User: The target is a bacterial CheY-like receiver and winged-helix DNA-binding domain-containing response regulator.

Target sequence: MTYTIALVEDDEALRNNYAQALIRDGYQVNSYDSRAEASSAFASKLPDLAILDVMLHDEMEGGFELCRELRNLSPTLPIIFLTARNSDLDRVSGLRLGAWDYLTKDTTTLDFLPVRISALFKMLEAIAGTATRRDETVVVHGSLRIEEERKQIYWKDKQISLTLTEFWILTALVRRPGHVKSHDQLMAAANVVVTNNAIAAHVRRIREKFRETDPEFDAISAEYGMGYRWIER

Starting nanobody, numbered sequentially: EVQLVESGGGLVQPGGSLTLSCAASGFTFDLYDMAWYRQAPGKKRELVAGIEVLGDTVYMDSVKGRFTISRDNAKNSVYLQMNSLRAEDTAVYYCAAGLDLVEGNLDYWGQGTLVTVSS

In silico complex, binder last:
């Protein structure tokens, strides 16, 4: 089994170094030096995972724009930012666009990146193995229906396309309706590459996706100073 | 440079109404949760109302039903409509912005606008 990783980085030396490290770990790597080149390739075929720099040549937010394009093509494709931009605002912006992780170049070594990618693919394989089981567990909470093995969410009988991180956060909230889950508890429940206090960004993405189907969706309640809970009003 | 500029404060009689406005600049407004806090003399600053990026709101119990927070992302502005004002609403009102209002950590604060409710 060979995963294909798209790497979008305009610095040739960095691009080659990251690609070599990933190739040594057994990945096929398609490298791109610009948003336009990557976007054209993605229109033809999507990778199994994308690694994006935010700044691409003279496009200060080229990677953010590319992330939006990829999310339009696939709501579930793993996207990781790897960038020199390290502000909290940039991290929140990337995660709110649907990235799975936001890594900064000053804290990410060449040896660390392949380890992080491997952990993510192992998690996806474990979830896929569970999803291939023939017995299906269905959980219903009012208008919400969860097909746990398929990782499928329905609201008022319409499918909601969540990332794996969003699915784990939602199920943590729904498992004990009315109970407040702190940011730390939701991070632990996500058990993937969520490494920062990005829970607010993920909750907002979940709400946004439900509100595309039901503009009055309000079942995720914020308890200020405490966290979030699932309630039906 | 980040700026939050409040306006609309003043003297009003009990039972009256006032609209506070906050004009924001120097940051990407539609990525930030916005809030109004207030501080009466000798008291701690307290959350009055908050509005998350997607429009979800929170109100302290004593103002619920009387105050309404709203935001206009096209104008980079947040508003607090205050109706049925009471003497205990007298305070300096502050506009604030943060990436995660639920944790209570606000990154930016305005200078405040004084609201006085008195006969």
């Amino acid at each position: 089994m060979t995963y294909t990783i798209a790497l979008v980085e305009d610095d040739e030396a960095l691009r080659n170094n990251y690609a070599q490290a990933l190739i040594r770990d057994g990945y096929q790597v398609n490298s791109y030096d610009s948003r336009a080149e990557a976007s054209s390739a993605f229109a033809s075929k999507l990778p199994d995972l994308a690694i994006l720099d935010v700044m691409l040549h003279d496009e200060m937010e080229g990677g953010f724009e590319l992330c939006r394009e990829l999310r339009n093509l696939s709501p579930t494709l793993p996207i990781i930012f790897l960038t020199a931009r390290n502000s909290d605002l940039d991290r929140v912006s990337g995660l709110r666009l649907g990235a799975w992780d936001y890594l900064t170049k000053d804290t990410t070594t060449l040896d660390f990146l392949p380890v992080r990618i491997s952990a993510l693919f192992k998690m996806l394989e474990a979830i896929a193995g569970t999803a291939t089981r023939r017995d299906e567990t269905v959980v219903v909470h009012g208008s919400l229906r969860i097909e746990e093995e398929r990782k499928q969410i329905y609201w008022k009988d319409k499918q909601i396309s969540l990332t794996l991180t969003e699915f784990w956060i939602l199920t943590a909230l729904v498992r004990r309706p009315g109970h407040v889950k702190s940011h730390d508890q939701l991070m632990a429940a996500a058990n993937v590459v969520v490494t920062n206090n990005a829970i607010a960004a993920h909750v907002r993405r979940i709400r946004e996706k439900f509100r595309e189907t039901d503009p009055e969706f309000d079942a995720i309640s914020a308890e200020y100073g405490m966290g979030y809970r699932w309630i039906e009003r | 440079e980040v700026q939050l500029v409040e306006s609309g404060g003043g003297l009003v009689q009990p039972g009256g109404s006032l609209t506070l406005s906050c004009a924001a600049s120097g940051f990407t407004f539609d990525l930030y949760d916005m809030a109004w806090y207030r501080q009466a003399p000798g008291k701690k600053r307290e959350l009055v109302a908050g509005i998350e990026v997607l429009g979800d709101t929170v109100y302290m119990d004593s103002v619920k039903g009387r105050f309404t927070i709203s935001r206009d992302n096209a104008k980079n502005s947040v508003y607090l409509q205050m109706n049925s004002l009471r003497a205990e609403d007298t305070a300096v009102y502050y506009c604030a912005a943060g990436l995660d209002l639920v944790e209570g950590n606000l990154d930016y604060w305005g200078q405040g606008t004084l609201v006085t409710v008195s006969s």

Expert: All structures and binding outcomes discussed here are computed, not measured.

User: What does G104L do in the binder's CDR3?

Expert: It is predicted to stabilize the complex, and this variant becomes the incumbent. Glycine has no steady partner, whereas leucine rests against G225 in a target loop, probably adding useful nonpolar contact. Binder E103 also gains a hydrogen bond to target H183.

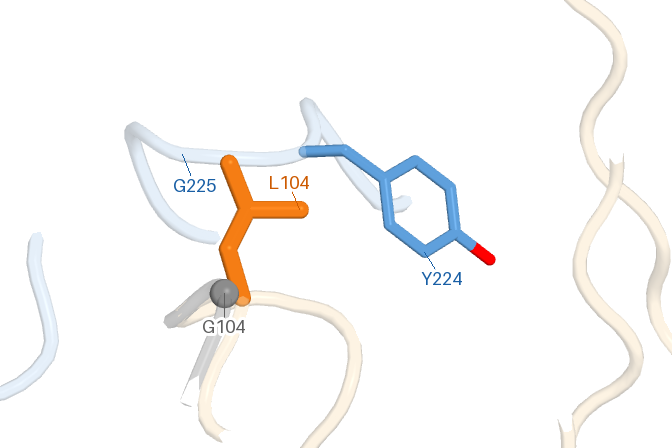
G104L is shown with the old residue in gray, the new one in orange and target Y224 and G225 in blue. These views use one predicted model apiece and draw its polar contacts as dashes; only those that persist from model to model count as bonds in the text.

User: And L104N at the same position?

Expert: Affinity is expected to fall, so leucine stays. The polar asparagine loses the contact with target G225, and a new one between binder framework residue L47 and target Y224 apparently does not compensate.

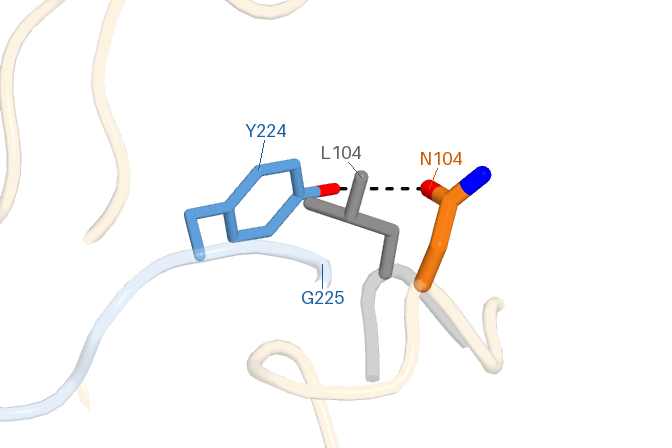
L104N appears beside target Y224 and G225.

User: How does D33Y in CDR1 fare?

Expert: It is predicted to destabilize the complex severely. Aspartate forms a salt bridge with target R204, while the tyrosine variant cannot be placed reliably. Lost charge pairing and added bulk are both plausible causes.

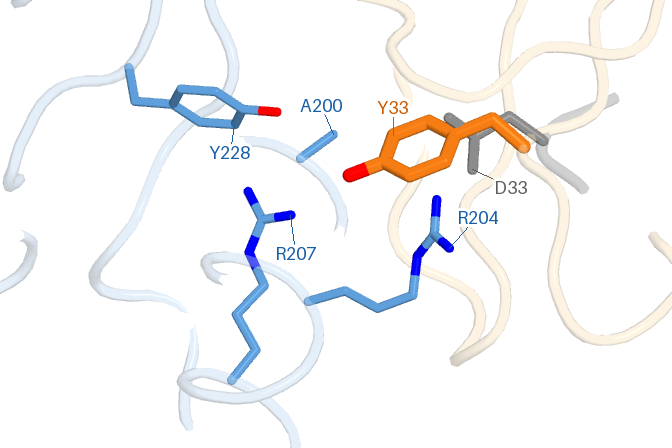
D33Y is drawn with target A200, R204, R207 and Y228.

User: What about V102P in CDR3?

Expert: This replacement is expected to reduce affinity greatly. Valine nestles among target H183, A222, Y224, G227 and Y228, and its backbone hydrogen-bonds to that of G225. No dependable binding geometry emerges with proline, whose rigid ring and missing amide hydrogen may be incompatible with that arrangement.

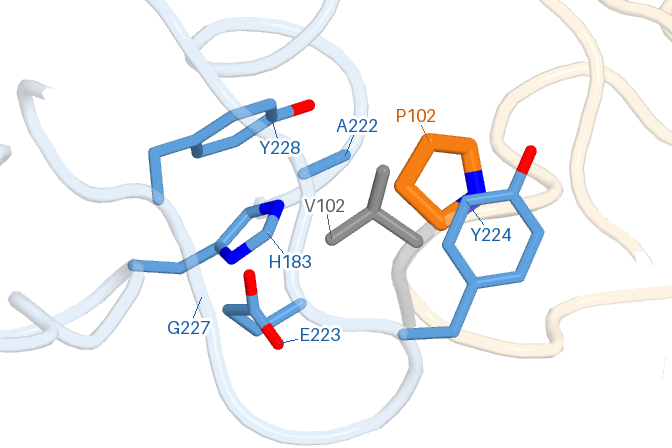
V102P is shown among target H183, A222, Y224, G227 and Y228.

User: What happens with D30W in CDR1?

Expert: The complex is predicted to be less stable. D30 takes part in a backbone hydrogen bond with target R96, whereas tryptophan finds no lasting contact. The large ring may shift the loop without offering anything in return.

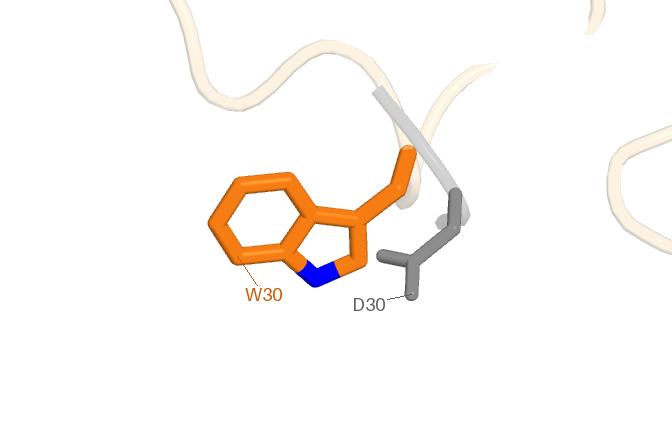
D30W is shown with no target residue near enough to draw.

User: And D100H in CDR3?

Expert: It is expected to reduce affinity. Aspartate lies against target H183 and A200 and hydrogen-bonds to H183. Histidine instead touches target A200 and A201, while binder V102 loses contact with target H183 and G227. The small acidic group probably helps hold this stretch of CDR3 in place.

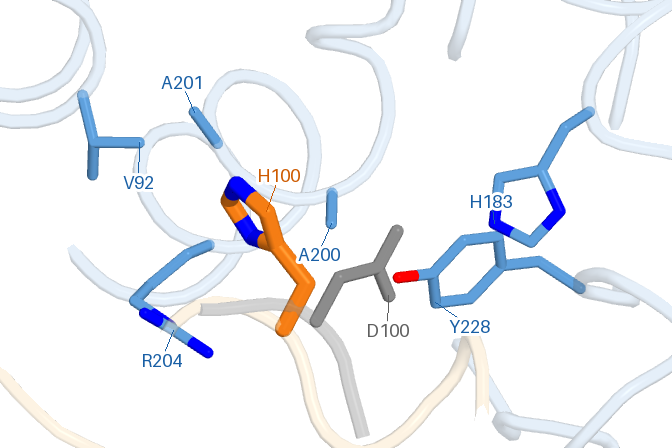
D100H appears with target H183, A200, A201 and their neighbors.

User: What does L101W do next door?

Expert: Strong destabilization of the complex is predicted. Leucine leans on target Y224, but the tryptophan variant has no trustworthy bound structure. Its double ring may simply be too large here.

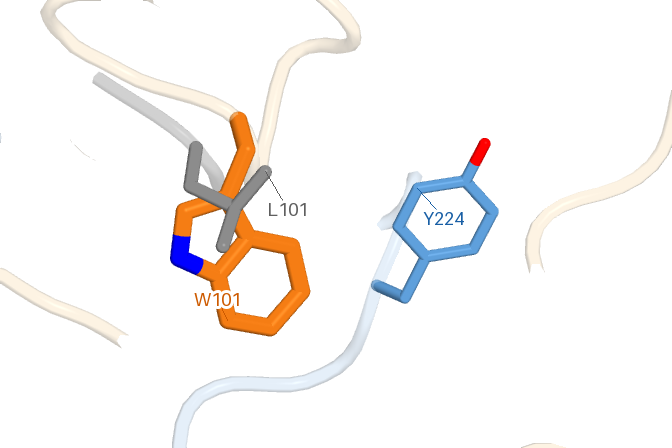
L101W is drawn beside target Y224.

User: How about E103N, also in CDR3?

Expert: It is expected to enhance affinity, making E103N/G104L the incumbent. Asparagine stays against target H183 but gives up glutamate's hydrogen bond, and binder L31 loses its packing with target L89. These contacts do not explain the gain, though a shorter, neutral side chain may cost less to remove from water.

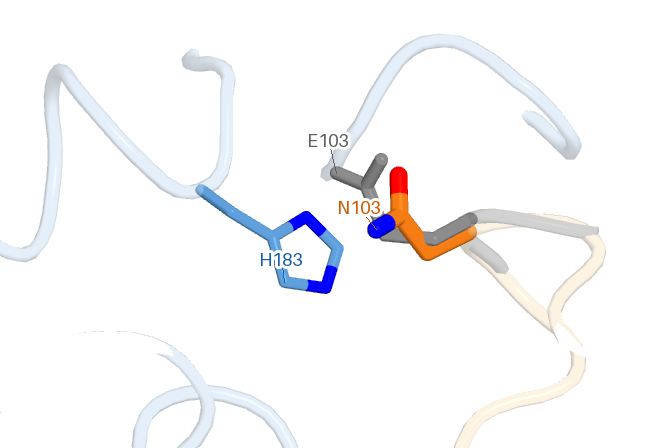
E103N is shown next to target H183.

User: What follows from V53Y in CDR2?

Expert: It is predicted to destabilize the complex sharply. Tyrosine keeps valine's contact with target R204 and even adds a hydrogen bond to target E208, but binder L54 comes away from R204. The ring may disrupt the fit along this helix by more than a hydrogen bond can repay.

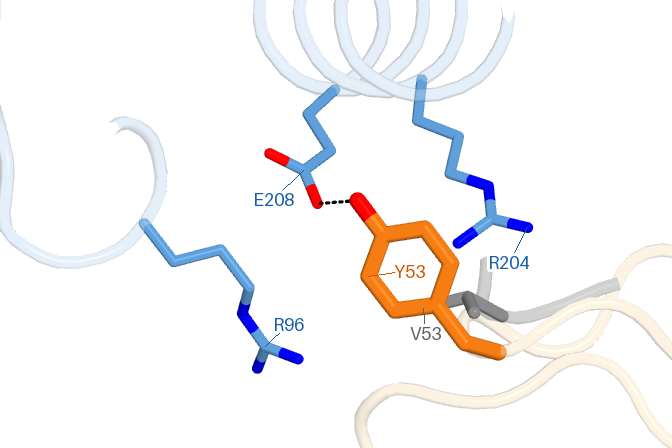
V53Y appears with target R96, R204 and E208.

User: Back in CDR3, what about L104T?

Expert: Reduced affinity is expected. In the incumbent, leucine covers target Y224 and G225, while threonine only grazes G225. Together with glycine and asparagine, this suggests that the position needs both reach and nonpolar surface.

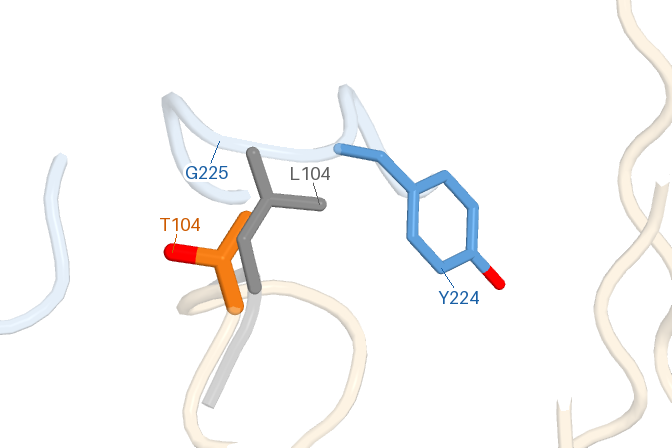
L104T is drawn with target Y224 and G225.

User: What does V58G do in CDR2?

Expert: It is predicted to stabilize the complex, so V58G/E103N/G104L becomes the incumbent. Valine's contact with target Y224 gives way to a backbone hydrogen bond with that residue. Binder G50 gains one too, binder E52 settles against Y224, and binder D56 against target R207. Removing the side chain seems to let CDR2 sit closer.

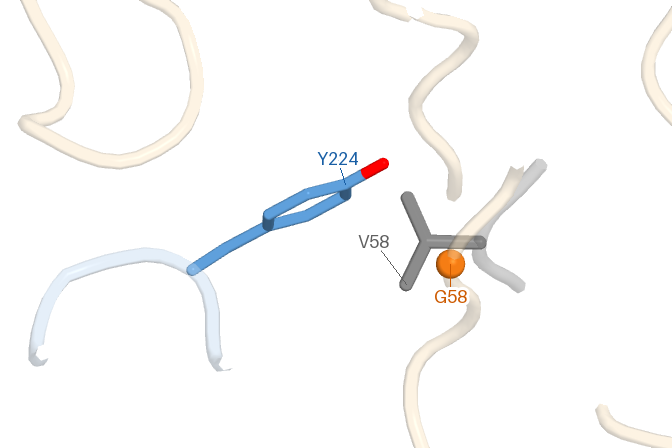
V58G is shown beside target Y224.

User: And L31V in CDR1?

Expert: Expected affinity is essentially unchanged, and the incumbent stays. Leucine only brushes target L89, S93, R96 and R204, and valine brushes R204 alone. Such light contacts seem to matter little, even though binder L99 also loses its packing with target V92.

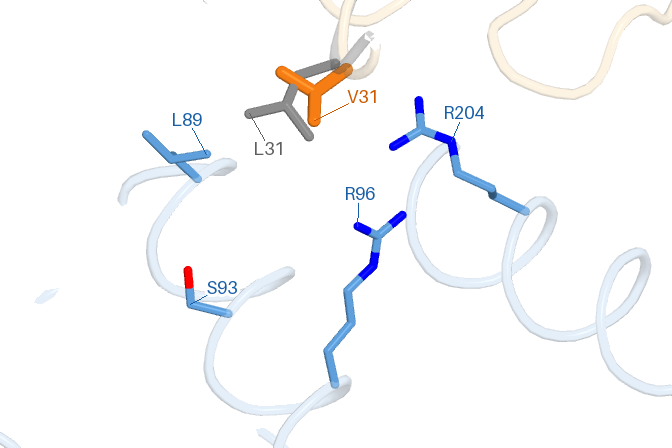
L31V appears with target L89, S93, R96 and R204.

User: How does V102I in CDR3 compare?

Expert: It is expected to reduce affinity substantially. Isoleucine keeps all of valine's partners, including the backbone bond to target G225, so the local contacts do not explain the drop. Elsewhere, binder E52 and D56 lose their packing with target Y224 and R207, respectively. The extra carbon may lift the binder in a site that, as proline also suggests, is sensitive to shape.

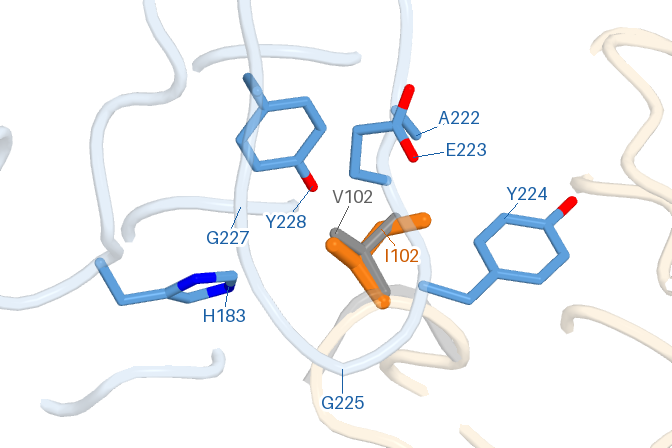
V102I is drawn among target H183, A222, Y224, G225, G227 and Y228.

User: What about L54N in CDR2?

Expert: This replacement is predicted to destabilize the complex. Leucine lies along target R204 and E208, whereas asparagine merely skims target R207 and R211. Charged side chains have nonpolar stems, which leucine probably covers better.

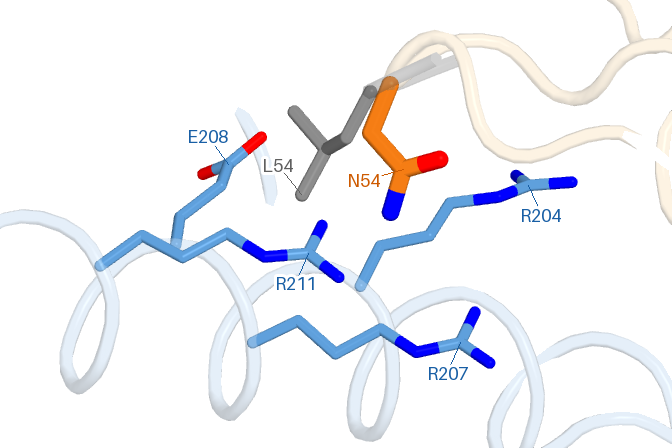
L54N is shown with target R204, R207, E208 and R211.

User: And E52D in the same loop?

Expert: It is expected to reduce affinity. Aspartate keeps the salt bridge with target R207 but loses glutamate's hydrogen bond and packing with target Y224. Binder D56 also loses its packing with R207. The shorter acid apparently cannot reach both partners.

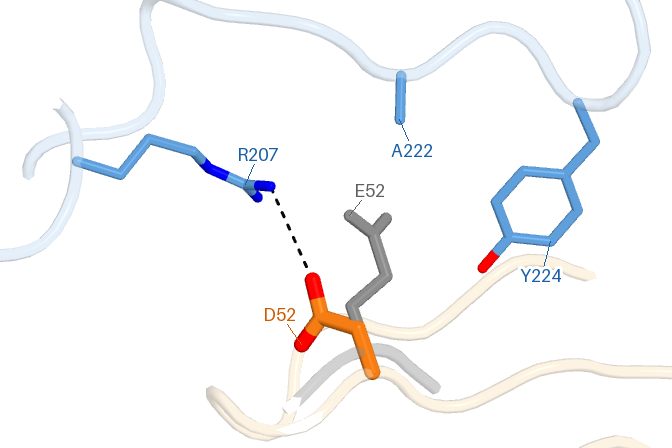
E52D appears with target R207, A222 and Y224.

User: Which variant is best overall?

Expert: V58G/E103N/G104L, which is expected to enhance affinity greatly over the start. Its interface is predicted with moderate confidence.

Final sequence: EVQLVESGGGLVQPGGSLTLSCAASGFTFDLYDMAWYRQAPGKKRELVAGIEVLGDTGYMDSVKGRFTISRDNAKNSVYLQMNSLRAEDTAVYYCAAGLDLVNLNLDYWGQGTLVTVSS

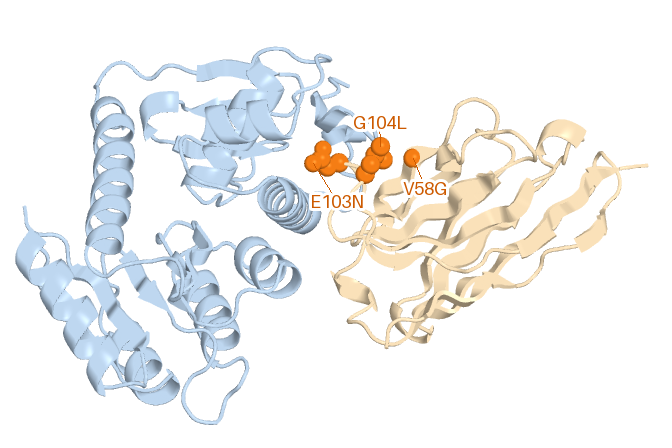
The final complex shows the target in pale blue and the binder in pale orange, with V58G/E103N/G104L as orange spheres.

User: What does this target want from a binder?

Expert: The predictions favor a close fit around the target's Y224–G225 loop. On the binder, that means valine at 102, leucines at 101 and 104, and glycine at 58 for a backbone hydrogen bond. Beside target H183, they prefer aspartate at binder position 100 and neutral asparagine at 103.

Along the target helix bearing R204, R207 and R211, they favor binder acids at 33 and 52, the latter long enough to reach target Y224, with aliphatic side chains at 53 and 54. Binder D56 also forms salt bridges there, though no variant tests it, and position 31 tolerates leucine or valine.

They argue against bulky aromatics at binder positions 30, 33, 53 and 101, histidine at 100, and small polar residues at 54 and 104. Even conservative replacements need care, since one carbon more at 102 or one fewer at 52 is expected to reduce affinity.